# A helical minibinder against a DUF995 protein

A surface that mixes acids, bases and hydrophobic side chains poses an awkward problem: a binder has to cover the greasy parts without burying a charge that has no partner. The DUF995 domain-containing protein from Jannaschia pohangensis presented such a surface, much of it on loops, to a three-helix minibinder of 72 residues.

Target sequence: MFFPMRGLAAILMGLLASGGAVWAQERPITPEVLLGRIEGRTMAFVDRRTGAVVGYERFLSRSQSQWRDENGKCVRGDVYVEGPTLCFRYEDEPSVAHCWLPFKEGPDVGYRSTLTGEVQLMRDAEPADAECEIVPLS

Starting binder: MSEKEKNPEDALTEEDKKKLKEIVERFAKRVREEGASAEAYMNMYRAILAYYQSGNLSEEEFVELLRILFGL

The two are predicted to dock like this:
């Protein structure tokens, strides 16, 4: 018995077709489309492996955010699109860009690190969850 | 909750594909230098597959990215 896989030029189709049924389907999200959905919102980010909250992002505009880490420390960041990625640069470490490949997997929106491949899942959060100590400006 | 409707404007541009290739090259180099785990390779493979399955990559582009990722 043989399976005529003629015309299958992609190694993936023949080797990983059954594997695709095991893995959850990921559908890429265009970063610009994603920003349009999350602008003005507060979102929690959780590590997919552990379920632990990594922190909260307030998307102040399409280009500016504020990150609150698990210790309550906040920092302003620039948000921008670079090709297929959504990138964040924070004021406390401006030489480092954190760029992510966003995708949808069922009801979840995930972000895959271009550095490590690890995934964070985005969840709804209340504005109060990301509140920081505000230093008066005058 | 529904996604925005699919349309041609959600496709990767040629510039986006060039950037994706650079991302995969850099990732693969780092993973190999750090004593690559199967999990790291599979994490990036899943992203590349998703682009292919969504119609954003030709078969040739998909195979090229896989060759880069796995060092073939």
């Amino acid at each position: 018995m043989f399976f005529p896989m003629r015309g299958l030029a992609a190694i993936l189709m023949g080797l990983l077709a059954s594997g695709g049924a095991v893995w959850a389907q990921e559908r890429p999200i265009t970063p610009e489309v994603l920003l349009g959905r999350i602008e003005g919102r507060t979102m929690a980010f959780v590590d997919r492996r552990t379920g632990a909250v990594v922190g909260y992002e307030r998307f102040l505009s399409r280009s500016q955010s504020q990150w609150r880490d698990e210790n309550g420390k906040c920092v302003r960041g620039d948000v921008y699109v670079e090709g297929p990625t959504l990138c964040f640069r924070y004021e406390d470490e401006p030489s480092v860009a954190h760029c992510w490949l966003p995708f949808k997997e069922g009801p979840d929106v995930g972000y895959r690190s271009t550095l490590t491949g690890e995934v964070q899942l985005m969840r709804d959060a209340e504005p109060a969850d990301a509140e920081c100590e505000i230093v008066p400006l005058s | 909750m529904s996604e925005k409707e699919k349309n041609p404007e959600d496709a990767l541009t040629e510039e986006d594909k060039k950037k994706l290739k650079e991302i995969v090259e850099r990732f693969a180099k780092r993973v190999r230098e750090e004593g690559a785990s199967a999990e790291a390779y599979m994490n990036m493979y899943r992203a590349i597959l998703a682009y292919y399955q969504s119609g954003n990559l030709s078969e040739e582009e998909f195979v090229e990215l896989l060759r880069i990722l796995f060092g073939l």

Every structure and every effect on binding described here came from computation, not experiment. Each trial made substitutions in the best binder so far, called the template, and was judged against it.

## Helices 1 and 2

In trial 1, A47V/E59D was predicted to make the binder hold the target far less strongly. The binder's Ala47, on helix 2, had grazed target Glu26, Leu101 and Arg112, while its Glu59, on helix 3, had no lasting partner. The variant could not be placed reliably. A branched valine may have been too bulky for that gap, although the two substitutions were not separated.

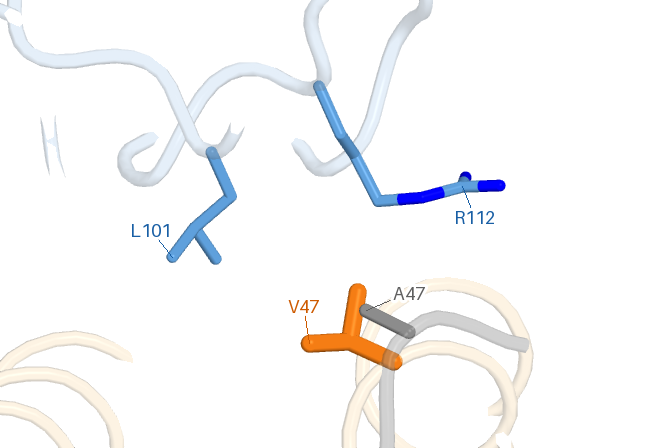
A47V beside target Leu101 and Arg112, with the old side chain in gray, the new one in orange and the target's residues in blue. Here and below, any dashes link polar atoms that lie close in one sampled model; some don't hold up in repeat predictions, and the text doesn't count them.

With F27M installed in trial 2, the design was modelled as an inferior binder. Phe27 of binder helix 1 had lain across target Leu115, Thr116 and Gly117. Methionine met target Thr114 instead, and the binder shifted. A flat ring probably covered this stretch better than a narrow, flexible chain could.

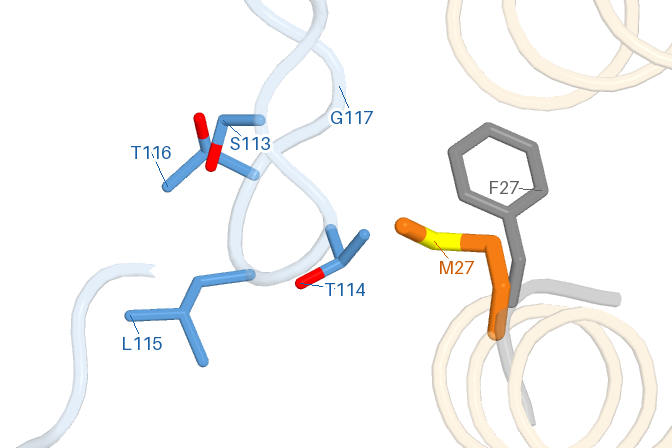
F27M beside the target segment from Ser113 to Gly117.

The binder with E39L, in trial 3, was expected to bind more avidly than the template, and took its place. Glu39 on binder helix 2 had formed a salt bridge with target Arg49, whereas leucine found no consistent partner, so the contacts did not explain the gain. Exposed salt bridges are often worth little, and leucine may have helped by favoring the helix.

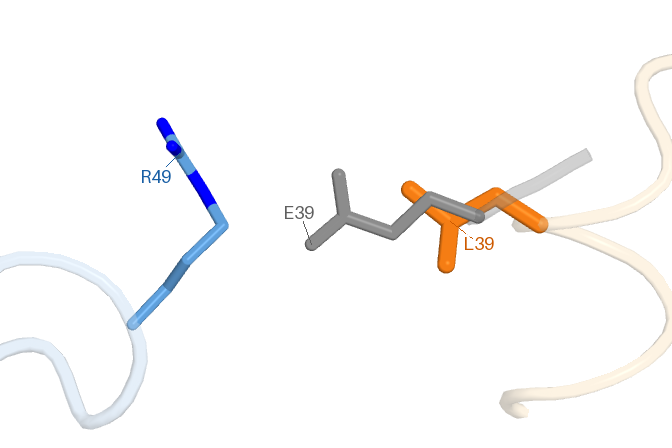
E39L and target Arg49.

Trial 4 introduced L20K/F27R, and predicted binding became far weaker. On helix 1, the binder's Leu20 had only brushed target Pro84, while its Phe27 had covered target Leu115 through Gly117. No dependable arrangement emerged for the variant. Both substitutions put positive charge opposite uncharged surface, where the cost of shedding water would probably go unrepaid.

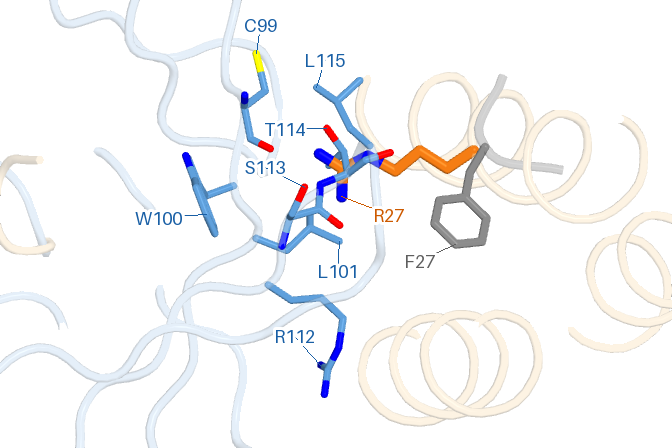
F27R, with the variant laid onto the earlier pose, near target Leu101, Arg112, Thr114 and Leu115.

## The N-terminal loop and its neighboring helices

With E9N/D16P, trial 5 gave a far inferior binder in the calculation. The binder's Glu9, in the N-terminal loop, had rested on target Val33, and its Asp16 on target Gly83. The variant's position was too uncertain to assign new contacts. Proline has no amide hydrogen and restricts the backbone, so it may have disturbed the early part of helix 1, but the loop substitution could also have been responsible.

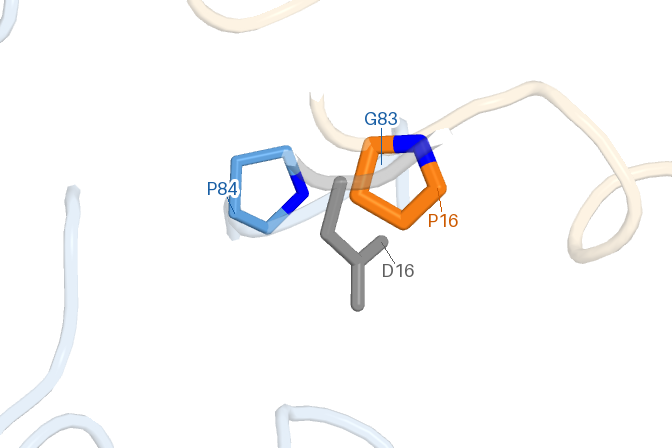
D16P beside target Gly83 and Pro84.

The I23M binder of trial 6 was predicted to bind far less avidly than the template. Ile23 on binder helix 1 had packed against both Pro84 and Thr114 of the target, and with methionine there was no convincing complex. Since both side chains are hydrophobic, the likely requirement was shape: a compact, branched group spanning two target loops.

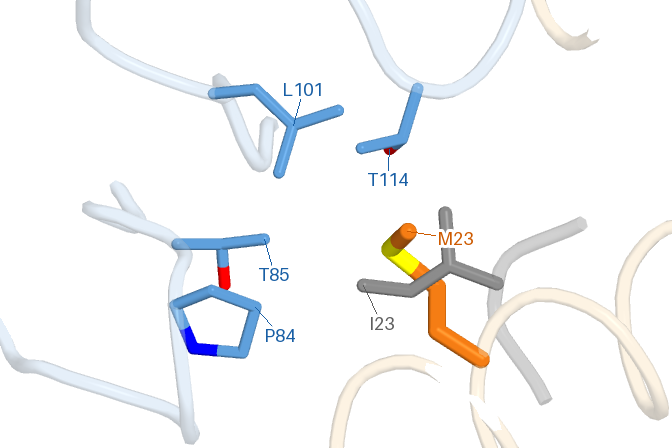
I23M among target Pro84, Thr85, Leu101 and Thr114.

In trial 7, D10S/Y45F was computed to make the binder attach more strongly, and both substitutions entered the template. In the binder's loop, Asp10 had skimmed target Thr30, whereas Ser10 settled against target Pro28. On its helix 2, Tyr45 had leaned on target Leu16 and Trp23, but Phe45 kept no regular contact in this model. The binder shifted, and its Arg30 gained a hydrogen bond to the backbone of target Leu115. That reseating may have supplied the benefit, though neither substitution could be credited alone.

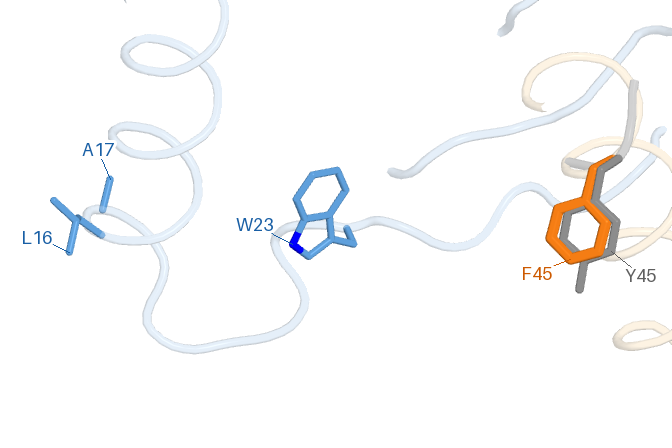
Y45F near target Leu16, Ala17 and Trp23.

With M1F/N43D installed in trial 8, the design was predicted to be an inferior binder. Binder residue 1 stayed free of the target in either form. The binder's Asp43, like Asn43, made a backbone hydrogen bond to target Arg112 and lay against target Gly117, but the bond from binder Arg30 to target Leu115 disappeared. That loss, or the cost of placing a carboxylate against the target, may have accounted for the decline.

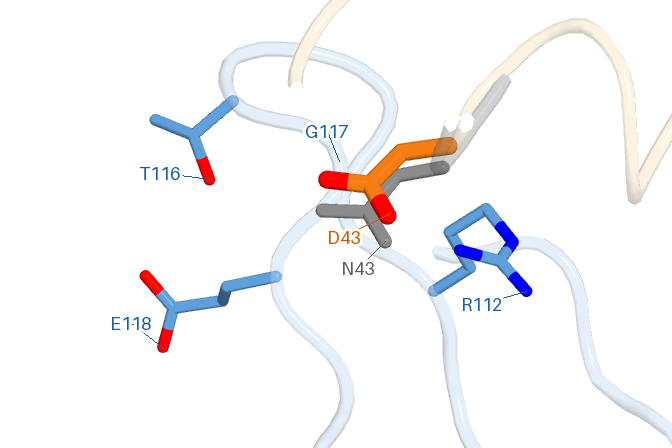
N43D beside target Arg112, Thr116, Gly117 and Glu118.

The binder with E9N/S54T, in trial 9, was expected to bind far less avidly than the template. Its Glu9 had by now formed a backbone-to-backbone hydrogen bond with target Thr30, and its Ser54 had just reached target Pro28. The variant had no trustworthy placement. Asparagine could in principle make the same backbone bond, so the cause was unclear. E9N had now appeared in two large setbacks, but never alone.

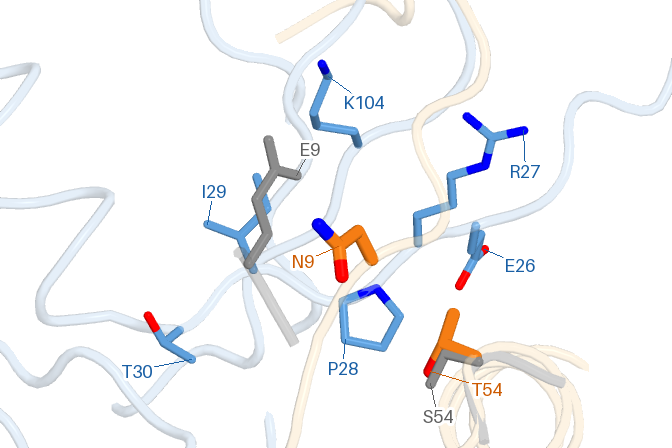
E9N/S54T, with the variant laid onto the earlier pose, near target Glu26 through Thr30 and Lys104.

## The binder's loops and the far end of helix 2

Trial 10 made the single substitution N56D, and the binder was predicted to bind less strongly. Neither residue at this position, in the loop after helix 2, engaged the target consistently, so the contacts offered no explanation. The added charge might have altered the turn or acted at a distance.

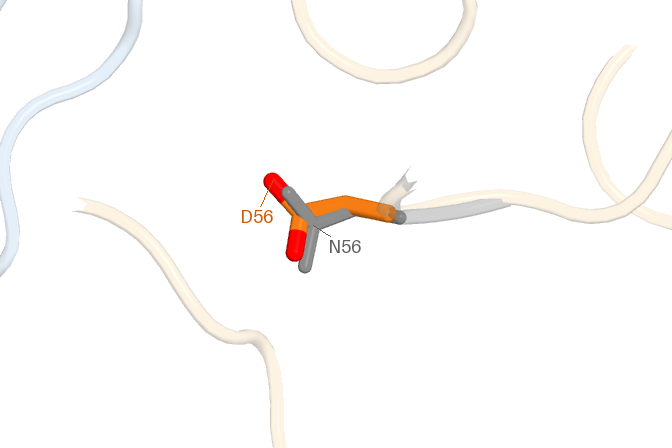
N56D, with no target residue close enough to be drawn.

With K4G/Y51R, trial 11 produced a far inferior binder in the model. The binder's Lys4 had no settled partner, but its Tyr51 had packed against target Pro28 and Leu101. The variant could not be positioned with confidence. Aromatic rings sit well on proline and leucine, so exchanging one for a charged group was the likelier cause, although glycine could also have loosened the N-terminal loop.

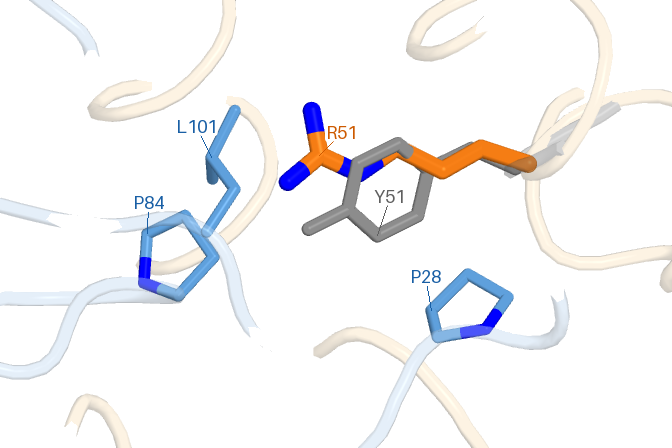
Y51R, with the variant laid onto the earlier pose, near target Pro28, Pro84 and Leu101.

The S2R/P8E binder of trial 12 was computed to bind far less avidly than the template. Binder position 2 remained unengaged. The binder's Pro8 had lightly touched target Val33, whereas Glu8 formed a salt bridge with target Arg37 and a backbone hydrogen bond with target Thr30. The pose moved, and binder Glu9 lost its own bond to that threonine. The loop appeared to have slipped by one residue, and the new ion pair apparently did not compensate.

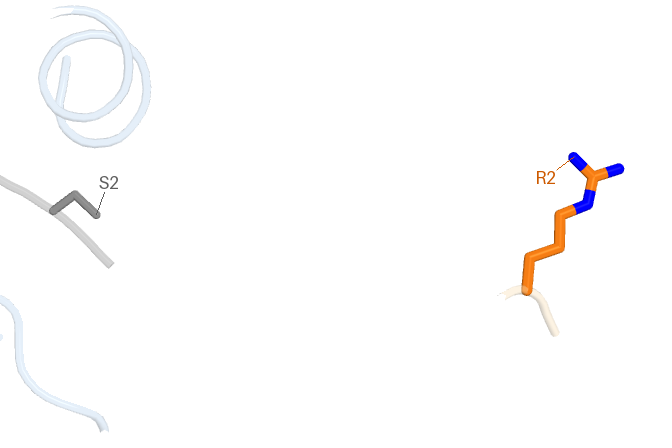
S2R, with the old binder laid onto the new pose and no target residue close enough to be drawn.

In trial 13, S2R/A11V was predicted to weaken binding greatly. The binder's Ala11 had grazed target Thr30, and Val11 lost even that. Its Arg2, unlike the free serine, packed against target Trp67 and Tyr90, paired with target Asp92 and made a backbone hydrogen bond to target Gln120. Those are natural partners for arginine, but they came with a different binding pose, which presumably gave up more than it gained.

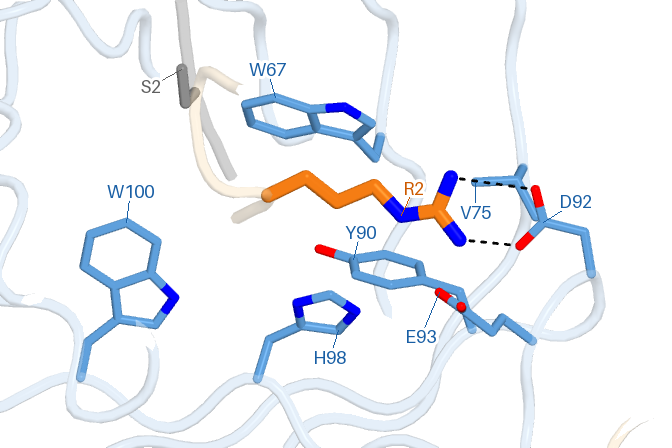
S2R, with the old binder laid onto the new pose, near target Trp67, Tyr90 and Asp92.

## Helix 2 opposite target Glu26 and Pro28

With A47G/L66V installed in trial 14, the design was modelled as a superior binder and became the template. The binder's Gly47 still brushed target Glu26 and Arg112 but no longer reached target Leu101. Its residue 66, on helix 3, had no persistent target contact before or after. Removing a methyl group may have eased the fit of helix 2, consistent with the earlier loss when valine occupied position 47. An effect of Val66 within the binder could not be excluded.

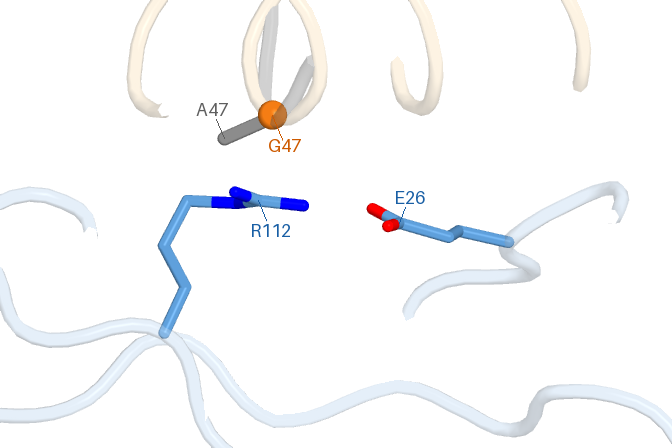
A47G, with the old binder laid onto the new pose, beside target Glu26 and Arg112.

The binder with R46F/Y51K, in trial 15, was expected to bind far less avidly than the template. Its Arg46 had lain on target Trp23 and formed salt bridges with target Glu26 and Glu105, despite the target's nearby Arg48 and Arg112. Its Tyr51 had covered target Pro28 and Leu101. No reliable complex was obtained. Phenylalanine could not replace the ion pairs, and lysine brought charge to a nonpolar patch, so either might have done the damage.

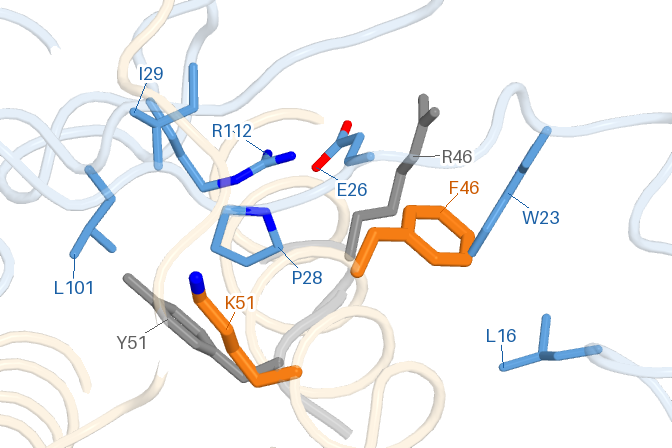
R46F/Y51K, with the variant laid onto the earlier pose, near target Trp23, Glu26, Pro28, Leu101 and Arg112.

Trial 16 introduced F27M/Y51H, and the binder was predicted to hold on far less strongly. Its Met27 touched target Thr114 and Leu115, where phenylalanine had covered Leu115 and Thr116. Its His51 kept target Pro28 but lost Leu101, and its Arg46 lost the bridge to target Glu105. Binder Leu20, Ile23 and Arg26 gained contacts with target Pro84, Thr85 and Glu82, respectively, the last a salt bridge. These apparently could not make up for the larger rings; F27M had already been unfavorable alone, while the share due to histidine remained unknown.

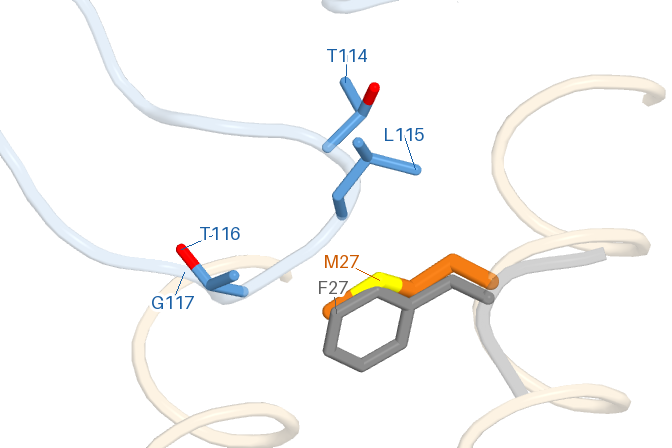
F27M beside target Thr114, Leu115, Thr116 and Gly117.

With A50L, trial 17 gave a binder computed to be far inferior. Leucine met target Glu26 and Pro28 just as alanine had, but the binder moved. Its Asn43 gained a hydrogen bond to the backbone of target Gly117, while its Met42, Arg46 and Leu49 lost their respective contacts with target Trp23, Glu105 and Leu16. The larger side chain probably acted as a wedge, displacing the rest of helix 2.

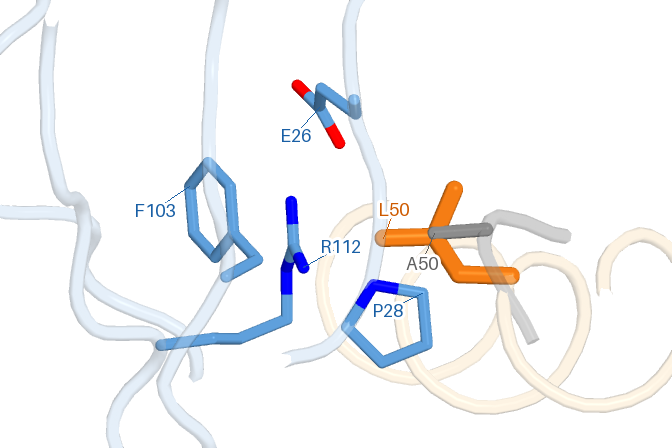
A50L among target Glu26, Pro28, Phe103 and Arg112.

The G47A/A50D binder of trial 18 was predicted to bind far less avidly than the template. Its restored Ala47 grazed target Leu101 and Arg112, where glycine had grazed Glu26 and Arg112. Its Asp50 lost alanine's contact with target Pro28 and set a negative charge against target Glu26. Binder Arg46 now packed against target Glu26 and Arg112 and moved clear of Arg48, but lost Glu105, and binder Met42 left target Trp23. Repulsion between the carboxylates was a plausible cause, perhaps compounded by the returning methyl group.

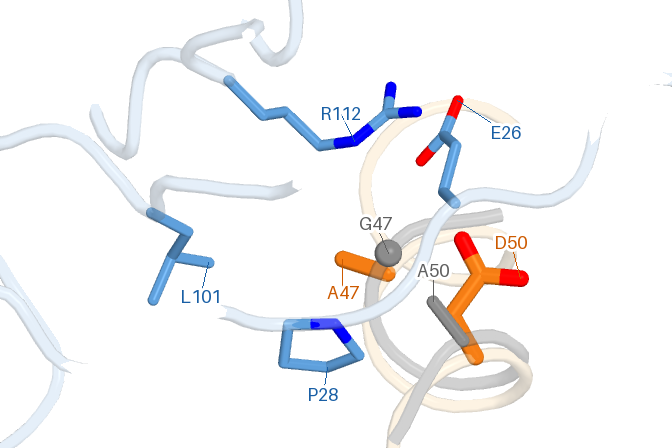
G47A/A50D near target Glu26, Pro28, Leu101 and Arg112.

## The interface as a whole

The best design was the one from trial 14, carrying D10S/E39L/Y45F/A47G/L66V. It was predicted to bind far more strongly than the starting binder, with a confidently modelled interface.

Final binder: MSEKEKNPESALTEEDKKKLKEIVERFAKRVREEGASALAYMNMFRGILAYYQSGNLSEEEFVELVRILFGL

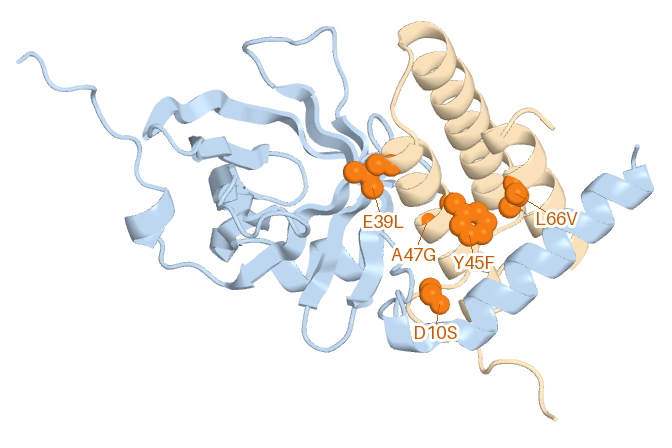
The whole final complex, with the target in pale blue, the binder in pale orange and the side chains that differ from the start as orange spheres.

On binder helix 1, the predictions favored hydrophobic side chains of particular shapes: a branched Ile23 against target Thr114 and an aromatic Phe27 over target Leu115 and Thr116. Methionine served less well at both. The binder's Arg30 added a hydrogen bond to the backbone of target Leu115, and its Asp16 and Lys19 rested on the target's Gly83–Pro84 loop.

On helix 2, the favored binder had a positive Arg46 reaching target Glu26 and Glu105, an aromatic Tyr51 on target Pro28 and Leu101, and a neutral Asn43 beside target Gly117. Small residues at binder positions 47 and 50 appeared to let this helix sit close, and leucine was preferred to glutamate at 39. In the final model, binder Met42, Phe45 and Leu49 gathered around target Trp23, while binder Tyr52 and Phe62 met target Met13.

The predictions argued against bulk at binder position 50 and, mostly from paired substitutions, against new charges at 27, 43, 50, 51 and 56. They favored preserving the close fit of both helices over adding salt bridges that came with a displaced binder.